Design review: an antibody Fv against a Streptomyces PASTA domain-containing protein

A loop tryptophan is the most distinctive residue of this site on the PASTA domain-containing protein from Streptomyces. Leucine and proline flank it, and the wider site includes both aromatic and basic side chains. All structures and outcomes here are model predictions, and experiments might show something different.

Target sequence, possibly one domain of the protein: MMKRILTTSFLVLSCLVPAAPAQADGPERMPQVAGQGLVAAYRALNFDTSVQLRDGRGAGRHVLWPASWKVCSQSPEAAAPLQGRHATLTVVKTHEACPA

Starting binder: VH: EVQLVESGGGLVKPGGSLRLSCAASGFTFSNYIMHWVRQTPEKRLEWVATIGTKGDEIYFPDSVKGRFTISRDNAKNSLYLQMNSLRAEDTAVYYCARDSSSSRWGTDIRMDVWGQGTTVTVSS VL: DIVMTQTPLSLSVTPGQPASISCKSSQRLVSNKDFNFLNWYLQKPGQSPQLLIYYNSKRASGVPDRFSGSGSGTDFTLKISRVEAEDVGVYYCMQQLQEPITFGGGTKVEIK

Predicted complex (target, then binder):
């Protein structure tokens, strides 16, 4: 009976779909922003307002005029998954030396 | 309830000096970056000064740099602008403004609370 | 310095009609479409300036949704979808990208 063959093919296709293709893309990954200006870093991070800044001089300065600042280091490292995490950038003014 | 009140404006001759004060209430003054902004008789707004929360990180435009100084007394919830070598073009209403820099990413200048202003007239 | 140029200088609007105010910067204020280093302030008659819009697109606390910002790069627009009597005053754009902070020359909105 050809009806059993069609039903079997349909069931086999259903059984051969392991975990459905994830609707989620892989985790969003941290871009390489250390060594860049802060505005370029913000663009690379899609202006995510959860990004945290730390003053690389340790003085707790607020970052005013982002074009005057640069990124010394980042957490997490480039290519690390960002899903469920906040990026942290250590920043100084563009004329300042990054901390050791 | 959040409030800023400027004082110390007046009439002064060119080359003279004035000291403006800004009294803050209804918020934790020491947590906020503060600005001075002036409004000319032509109704243009001009940024005049910025001071960090600890009285550090002081900034001025070139038009007033070297003539104006900014300070704060966090124990008295007070902001000050010392204006020296005044010129006719310094004639304006002077506002103090609070920056709403509560954001952790720290790049937004939002002057969310302004005082009512104090008038400075520099005239012969 | 970044020069901010506003047009028109003044605008007369029938209540309930839309209004648009242009602000052009002499340099890019760097962003994507929905985030720019540009603020709008409103100064109502006899009052101090008040924050209206920040990052070009975000309304300050208590600002009605008839106010919206659009544009990017060097060309920005403040729109009022239906002007009300309480919207009269002078509107100023301000760039926060780089020192010194600079404002546009202002646009006066009146009701006719």
């Amino acid at each position: 009976m050809m009806k059993r063959i069609l039903t079997t093919s349909f069931l086999v296709l259903s059984c051969l779909v392991p975990a459905a293709p994830a609707q989620a893309d892989g985790p969003e990954r941290m871009p390489q922003v250390a060594g860049q200006g802060l505005v370029a870093a913000y663009r690379a991070l899609n202006f995510d307002t959860s990004v945290q800044l730390r003053d690389g001089r340790g003085a707790g300065r607020h970052v005013l005029w982002p074009a005057s600042w640069k990124v010394c280091s980042q957490s997490p490292e480039a290519a690390a998954p960002l899903q469920g995490r906040h990026a942290t950038l250590t920043v100084v003014k563009t004329h300042e030396a990054c901390p050791a | 309830e959040v409030q800023l009140v400027e004082s110390g404006g007046g009439l002064v001759k060119p080359g003279g000096s004035l000291r403006l004060s800004c009294a803050a209430s209804g918020f934790t003054f020491s947590n906020y970056i503060m600005h001075w902004v002036r409004q000319t008789p032509e109704k243009r707004l001009e940024w005049v000064a910025t001071i960090g929360t600890k009285g550090d990180e002081i900034y001025f435009p070139d038009s007033v740099k070297g003539r104006f100084t900014i300070s704060r007394d966090n124990a008295k919830n007070s902001l000050y602008l010392q204006m020296n070598s005044l010129r006719a073009e310094d004639t304006a209403v002077y506002y103090c403004a609070r920056d709403s820099s509560s954001s952790r990413w720290g790049t937004d200048i939002r002057m969310d609370v302004w005082g009512q202003g104090t008038t400075v007239t520099v005239s012969s | 310095d970044i020069v901010m140029t506003q047009t028109p200088l003044s605008l007369s609007v029938t209540p309930g009609q839309p209004a648009s105010i242009s602000c052009k910067s002499s340099q890019r204020l760097v962003s994507n479409k929905d985030f720019n280093f540009l603020n709008w302030y409103l100064q109502k008659p006899g009052q101090s300036p008040q924050l209206l819009i920040y990052y070009n697109s975000k309304r300050a606390s208590g600002v009605p949704d008839r106010f919206s910002g659009s544009g990017s790069g060097t060309d920005f627009t403040l729109k009022i979808s239906r002007v009300e009597a309480e919207d009269v005053g002078v509107y100023y754009c301000m760039q926060q990208l780089q020192e010194p902070i600079t404002f546009g020359g202002g646009t006066k909105v009146e009701i006719k």

Binder residues carry H: for the heavy chain or L: for the light chain and are numbered sequentially along each. Target residues, such as that tryptophan, Trp65, have no prefix. The baseline is the best design so far, and changes carry forward only where stated.

1. H:Glu57 to Trp is paired with L:Phe35 to Asp. The glutamate forms salt bridges with Arg61 and Lys93, and the phenylalanine rests against Phe47. The pair seems to diminish predicted affinity. The variant cannot be placed reliably on the target, so the cause is uncertain, but losing either the charge pairing or the aromatic contact could be costly.

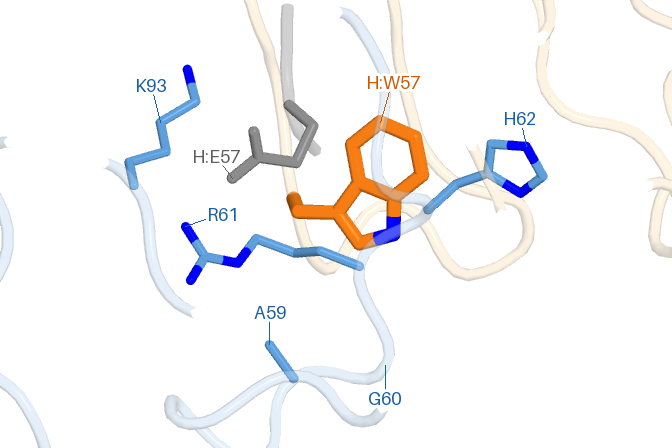
H:Glu57 to Trp near Arg61, His62 and Lys93, with the old side chain gray, the new one orange and target residues blue. The close-ups each come from a single predicted structure, whose polar contacts are dashed; a bond that most other predictions lack is treated as absent in the text.

2. H:Trp105 to Tyr comes with L:Ile101 to Val. H:Trp105 lies against Tyr42, Thr49 and Val51, with a backbone hydrogen bond to Tyr42, while the isoleucine touches Trp65. The changes likely make the modelled binder neither tighter nor looser. Tyrosine keeps only Thr49, valine still reaches Trp65, and H:Ile109 loses Leu64. The broad packing of H:Trp105 appears dispensable.

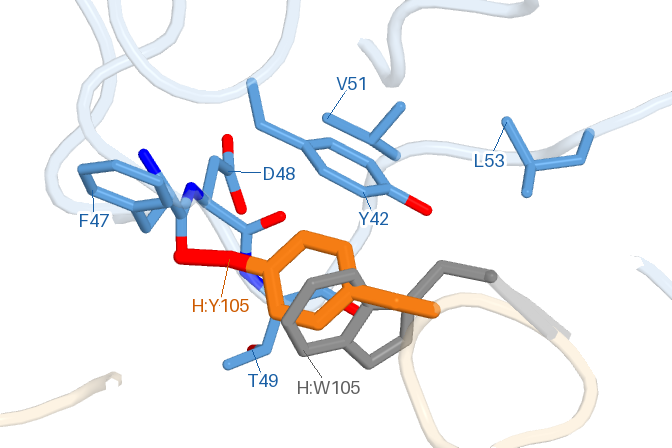
H:Trp105 to Tyr beside Tyr42, Thr49 and Val51.

3. H:Arg104 to Asn and H:Thr107 to Ile both alter CDR-H3. The arginine grazes Val51, Gln52 and Leu53, and the threonine meets Tyr42, Val63 and Pro66. This variant's predicted binding is on par with the baseline's. Asparagine only brushes His62, while isoleucine trades Pro66 for Leu53, perhaps an even exchange of nonpolar contact.

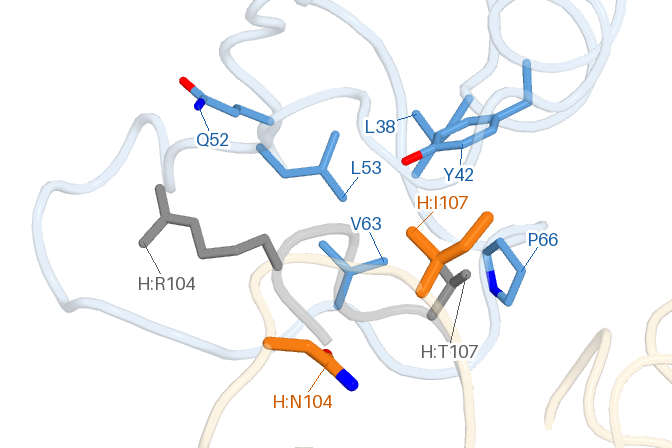
H:Arg104 to Asn and H:Thr107 to Ile with Tyr42, Leu53, Val63 and Pro66.

4. L:Leu97 to Met accompanies L:Gln98 to Ile. The leucine touches Ala67 and shares a backbone hydrogen bond with it, while the glutamine skims Trp65 and Ala67. With both included, the binder is expected to track the baseline closely. Methionine loses the packing but keeps the bond, isoleucine stays peripheral, and L:Asn32 gains a hydrogen bond to the Asn46 backbone. The main chain may matter more than the side chain here.

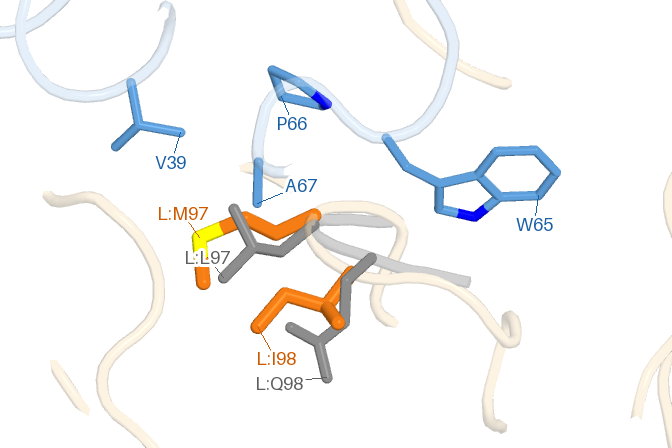
L:Leu97 to Met and L:Gln98 to Ile near Trp65, Pro66 and Ala67.

5. H:Tyr59 to Val replaces a residue that lies against Trp65 and Lys93 and hydrogen bonds to the lysine. Compared with the baseline, it produces looser predicted binding. No dependable pose emerges, but the change stands alone, so the loss belongs to this position. Valine probably lacks the reach to cover Trp65, and it has no hydroxyl for Lys93.

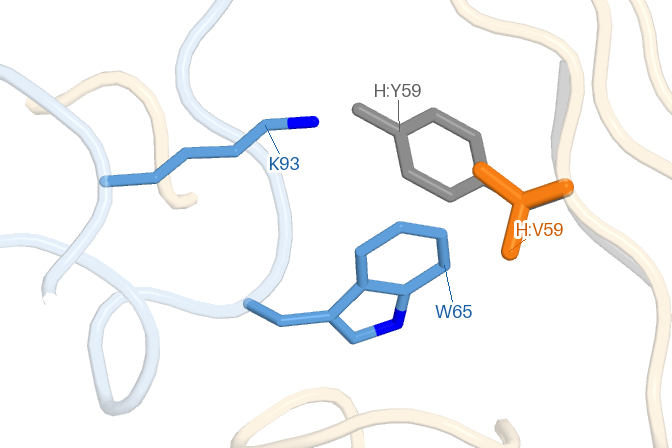
H:Tyr59 to Val, overlaid on the earlier pose beside Trp65 and Lys93.

6. H:Ile109 to Met is combined with L:Phe35 to Glu. The isoleucine contacts Leu64 and Trp65, and the phenylalanine contacts Phe47. Together they seem to diminish predicted affinity sharply, and the bound arrangement is uncertain. Both variants with an acid replacing L:Phe35 fare poorly, suggesting that Phe47 prefers a nonpolar partner there, although neither isolates that change.

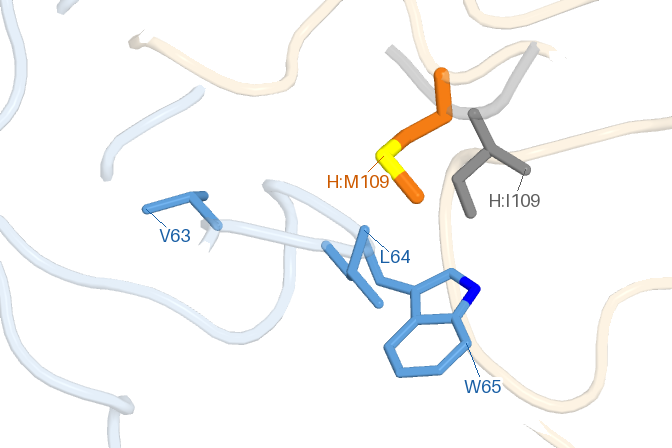
H:Ile109 to Met, overlaid on the earlier pose with Val63, Leu64 and Trp65.

7. H:Arg104 to Pro joins L:Val30 to Pro. The arginine has only glancing contact with Val51 through Leu53, and the valine touches Val39. The pair likely makes a tighter binder in the model and becomes the baseline. H:Pro104 grazes Thr49 and L:Pro30 keeps Val39. Elsewhere, H:Glu57 gains a hydrogen bond to His62, and H:Trp105 settles against Asp48 and bonds to its backbone. Proline restricts backbone motion and may help position these loops, but neither change can be credited alone.

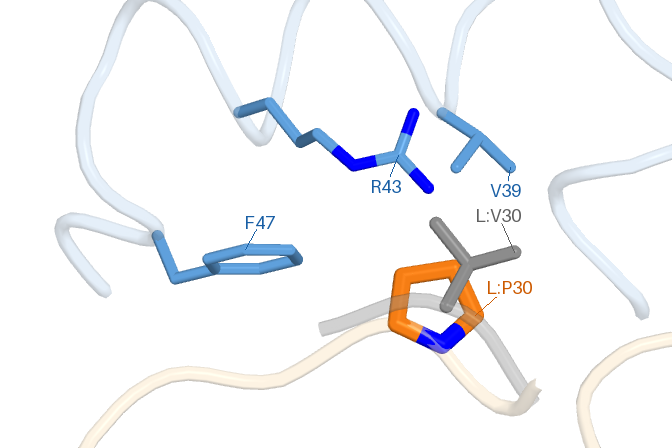
L:Val30 to Pro near Val39, Arg43 and Phe47.

8. H:Pro104 to Ser comes with L:Asn32 to Ser. The proline grazes Thr49, while the asparagine touches Phe47 and hydrogen bonds to the Asn46 backbone. For this variant, computed binding matches the baseline's. H:Ser104 bonds to the Val51 backbone, and L:Ser32 preserves the asparagine's contacts. Among other shifts, H:Glu57 gives up His62 for a salt bridge with Lys93, so gains and losses may cancel.

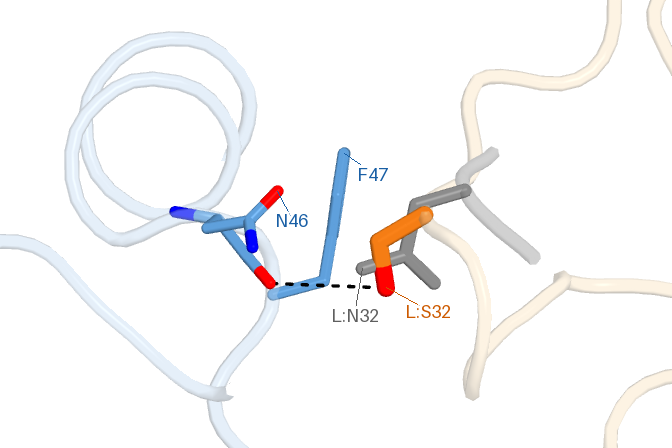
L:Asn32 to Ser beside Asn46 and Phe47.

9. H:Glu57 to Gln is paired with L:Pro30 to Asp. In this baseline the glutamate lies against Arg61 and His62 and hydrogen bonds to the histidine, and the proline touches Val39. With these changes in place, predicted binding stays close to the baseline's. Glutamine keeps the packing and the bond to the His62 backbone, while aspartate forms a salt bridge with Arg43 and touches Phe47. A neutral polar replacement for H:Glu57 seems acceptable, unless the new bridge masks a cost.

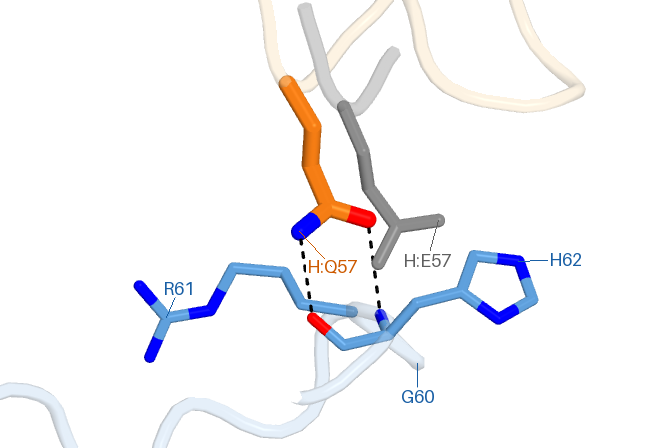
H:Glu57 to Gln with Gly60, Arg61 and His62.

10. H:Glu57 to Leu and L:Ile101 to Phe alter the partner of Arg61 and His62 and a neighbor of Trp65, respectively. Against the baseline, they produce far looser predicted binding, with no trustworthy pose. Leucine cannot make side-chain hydrogen bonds, and phenylalanine may crowd Trp65. Either could account for the drop.

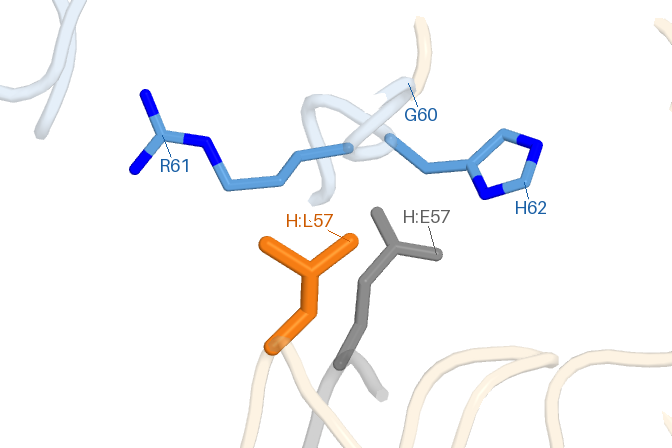
H:Glu57 to Leu with Gly60, Arg61 and His62.

11. H:Ile33 to Thr accompanies L:Glu99 to Ile. The isoleucine rests on His62, and the glutamate lies along Trp65. The changes seem to diminish predicted affinity greatly, and the new contacts cannot be read with confidence. Threonine may cover His62 less well, or the branched isoleucine may fit badly beside Trp65.

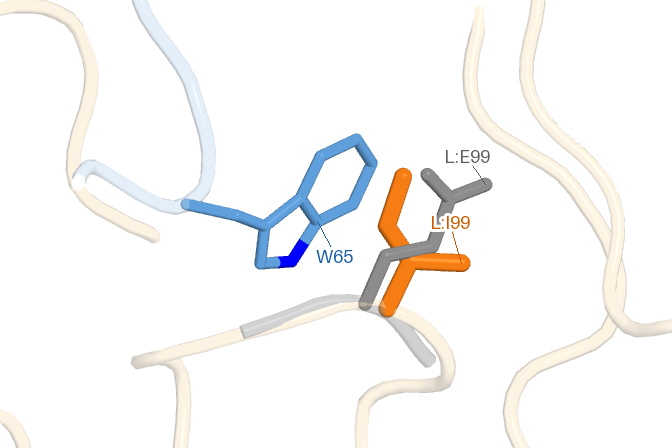
L:Glu99 to Ile, overlaid on the earlier pose next to Trp65.

12. L:Ile101 to Thr changes a side chain in nonpolar contact with Trp65. It is predicted to make the binder tighter and is carried forward. Threonine hydrogen bonds to Trp65, while H:Tyr59 gains contact with Lys93 and H:Trp105 loses a bond to the Thr49 backbone. The similarly sized valine brings no gain in variant 2, albeit in a pair, so the likely benefit is the hydroxyl, which can accept a hydrogen bond from the indole NH.

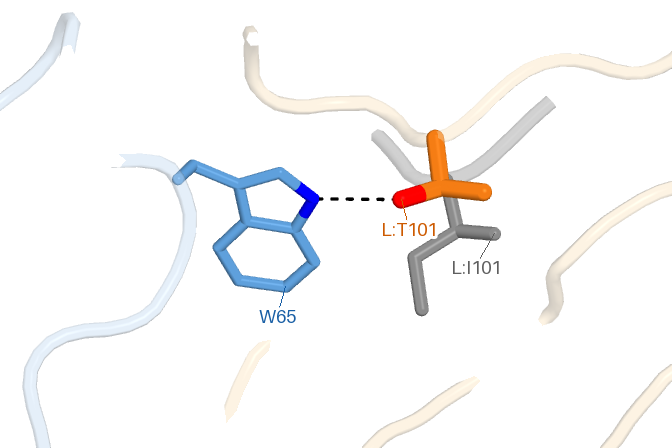
L:Ile101 to Thr next to Trp65.

13. L:Asn32 to Arg is combined with L:Gln96 to Pro. The asparagine bonds to the Asn46 backbone and touches Phe47, and the glutamine skims Trp65 and Pro66. This variant's modelled binding is level with the baseline's. Arginine keeps those interactions and also leans on Asn46, while proline remains marginal. Since serine serves too, L:Asn32 appears replaceable by hydrogen bond donors of quite different sizes.

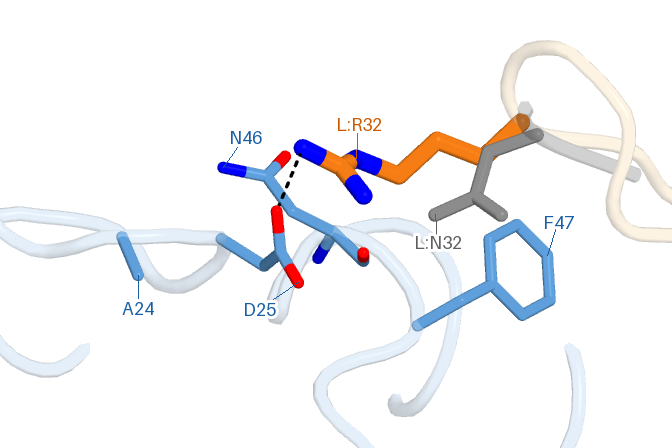
L:Asn32 to Arg near Asp25, Asn46 and Phe47.

14. H:Trp105 to Tyr now comes with H:Thr107 to Leu. The tryptophan spreads over Tyr42, Phe47, Asp48, Thr49 and Val51 and bonds to the Asp48 backbone, while the threonine now touches His62 and Leu64. With both included, the binder is expected to outbind the baseline, and it takes over that role. The pose shifts: tyrosine pairs backbone to backbone with Leu53 and rests on Arg54, leucine meets Tyr42, Val63 and Pro66, and H:Ser101 gains hydrogen bonds to His62. Filling that nonpolar patch while engaging the strand may explain the gain. The same tyrosine appears in the neutral variant 2, so context probably matters.

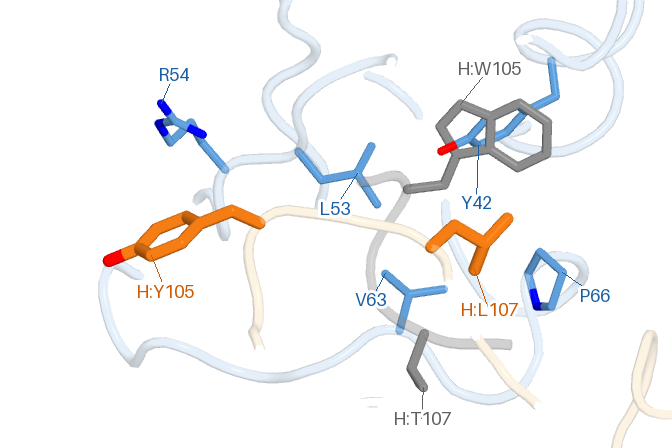
H:Trp105 to Tyr and H:Thr107 to Leu near Tyr42, Leu53, Arg54, Val63 and Pro66, with the old binder overlaid on the new pose.

15. L:Leu97 to Ile reshapes a residue that touches Val39 and Ala67 and bonds to the latter through the backbone. Compared with the baseline, it produces equivalent predicted binding. Isoleucine contacts Pro66 instead, and L:Phe37 loses that contact. The Ala67 bond persists, as with methionine, again suggesting that it is the important feature.

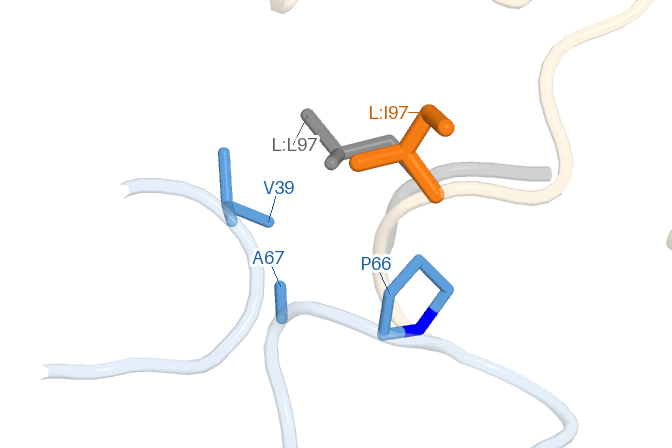
L:Leu97 to Ile near Val39, Pro66 and Ala67, with the old binder overlaid on the new pose.

16. H:Asp108 to Pro replaces a residue with no consistent target contact. It seems to leave predicted affinity intact. Proline brushes Val63 and Leu64, and H:Arg110 gains a hydrogen bond to the Leu64 backbone. H:Thr53 and H:Ser101 lose their hold on His62, which may offset that gain.

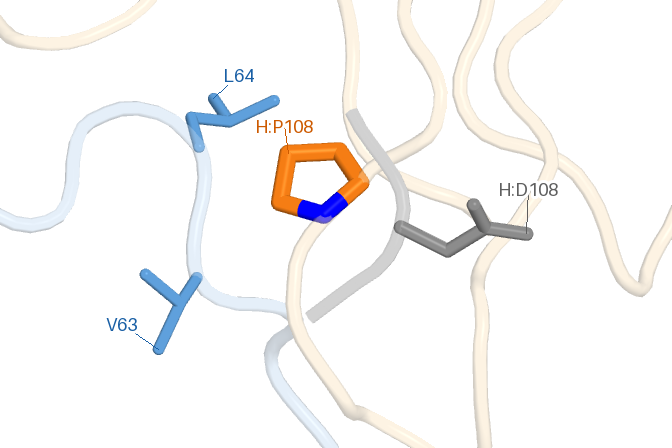
H:Asp108 to Pro beside Val63 and Leu64.

17. H:Gly106 to Lys adds a long, charged side chain where glycine scarcely reaches Val51 and Leu53. The modelled binder is likely neither tighter nor looser. Lysine only skirts Thr49, Ser50, Val51 and Leu53, suggesting that it finds room but no useful partner.

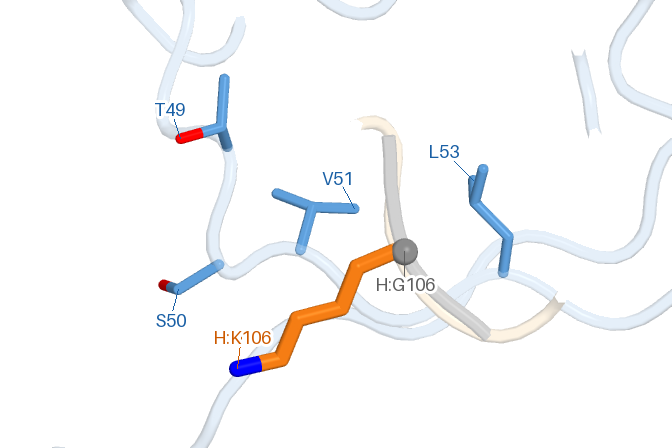
H:Gly106 to Lys near Thr49, Ser50, Val51 and Leu53.

18. H:Ile33 to Val shortens a side chain lying against His62 and Leu64. This variant's predicted binding is on par with the baseline's. Valine keeps both contacts, so the extra carbon appears unnecessary.

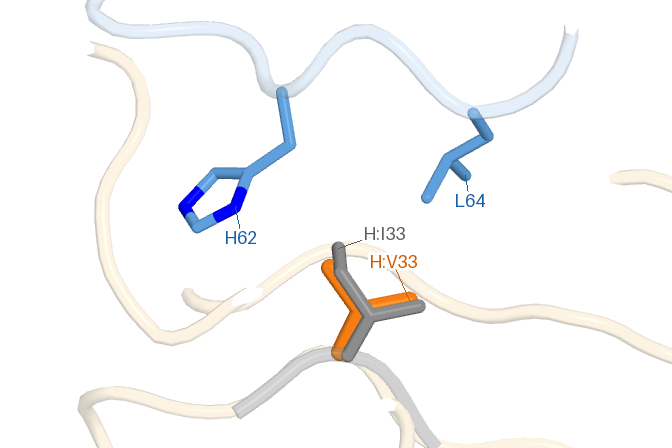
H:Ile33 to Val beside His62 and Leu64.

The best design is variant 14, which has a confidently modelled interface and is predicted to bind far better than the start. It carries H:Arg104 to Pro, H:Trp105 to Tyr, H:Thr107 to Leu, L:Val30 to Pro and L:Ile101 to Thr.

Final binder: VH: EVQLVESGGGLVKPGGSLRLSCAASGFTFSNYIMHWVRQTPEKRLEWVATIGTKGDEIYFPDSVKGRFTISRDNAKNSLYLQMNSLRAEDTAVYYCARDSSSSPYGLDIRMDVWGQGTTVTVSS VL: DIVMTQTPLSLSVTPGQPASISCKSSQRLPSNKDFNFLNWYLQKPGQSPQLLIYYNSKRASGVPDRFSGSGSGTDFTLKISRVEAEDVGVYYCMQQLQEPTTFGGGTKVEIK

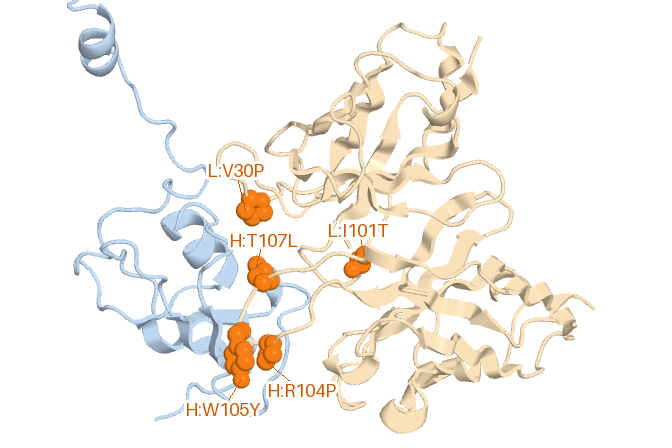
The final complex, with the target pale blue, the binder pale orange and side chains that differ from the start as orange spheres.

The predictions favor a binder that surrounds Trp65 with aromatic packing and a small hydrogen bonding partner. H:Tyr59, which also bonds to Lys93, and L:Thr101 have the clearest support, since each position is tested alone. H:Trp47 and L:Glu99 complete that setting. Paired changes, which are weaker evidence, favor glutamate or glutamine at H:57 near Arg61, an aromatic ring at L:35 against Phe47, and H:Leu107 on the Tyr42, Val63 and Pro66 patch together with H:Tyr105 along the Leu53 strand. The prolines at H:104 and L:30 help as a pair, though each appears replaceable.

The predictions leave some freedom elsewhere: isoleucine or valine at H:33, various hydrogen bond donors at L:32, and nonpolar residues at L:97 that preserve the backbone bond to Ala67. They argue against trimming H:Tyr59 to valine. More tentatively, they disfavor acids at L:35, large hydrophobic residues at H:57, phenylalanine at L:101, methionine at H:109, and threonine at H:33 combined with isoleucine at L:99.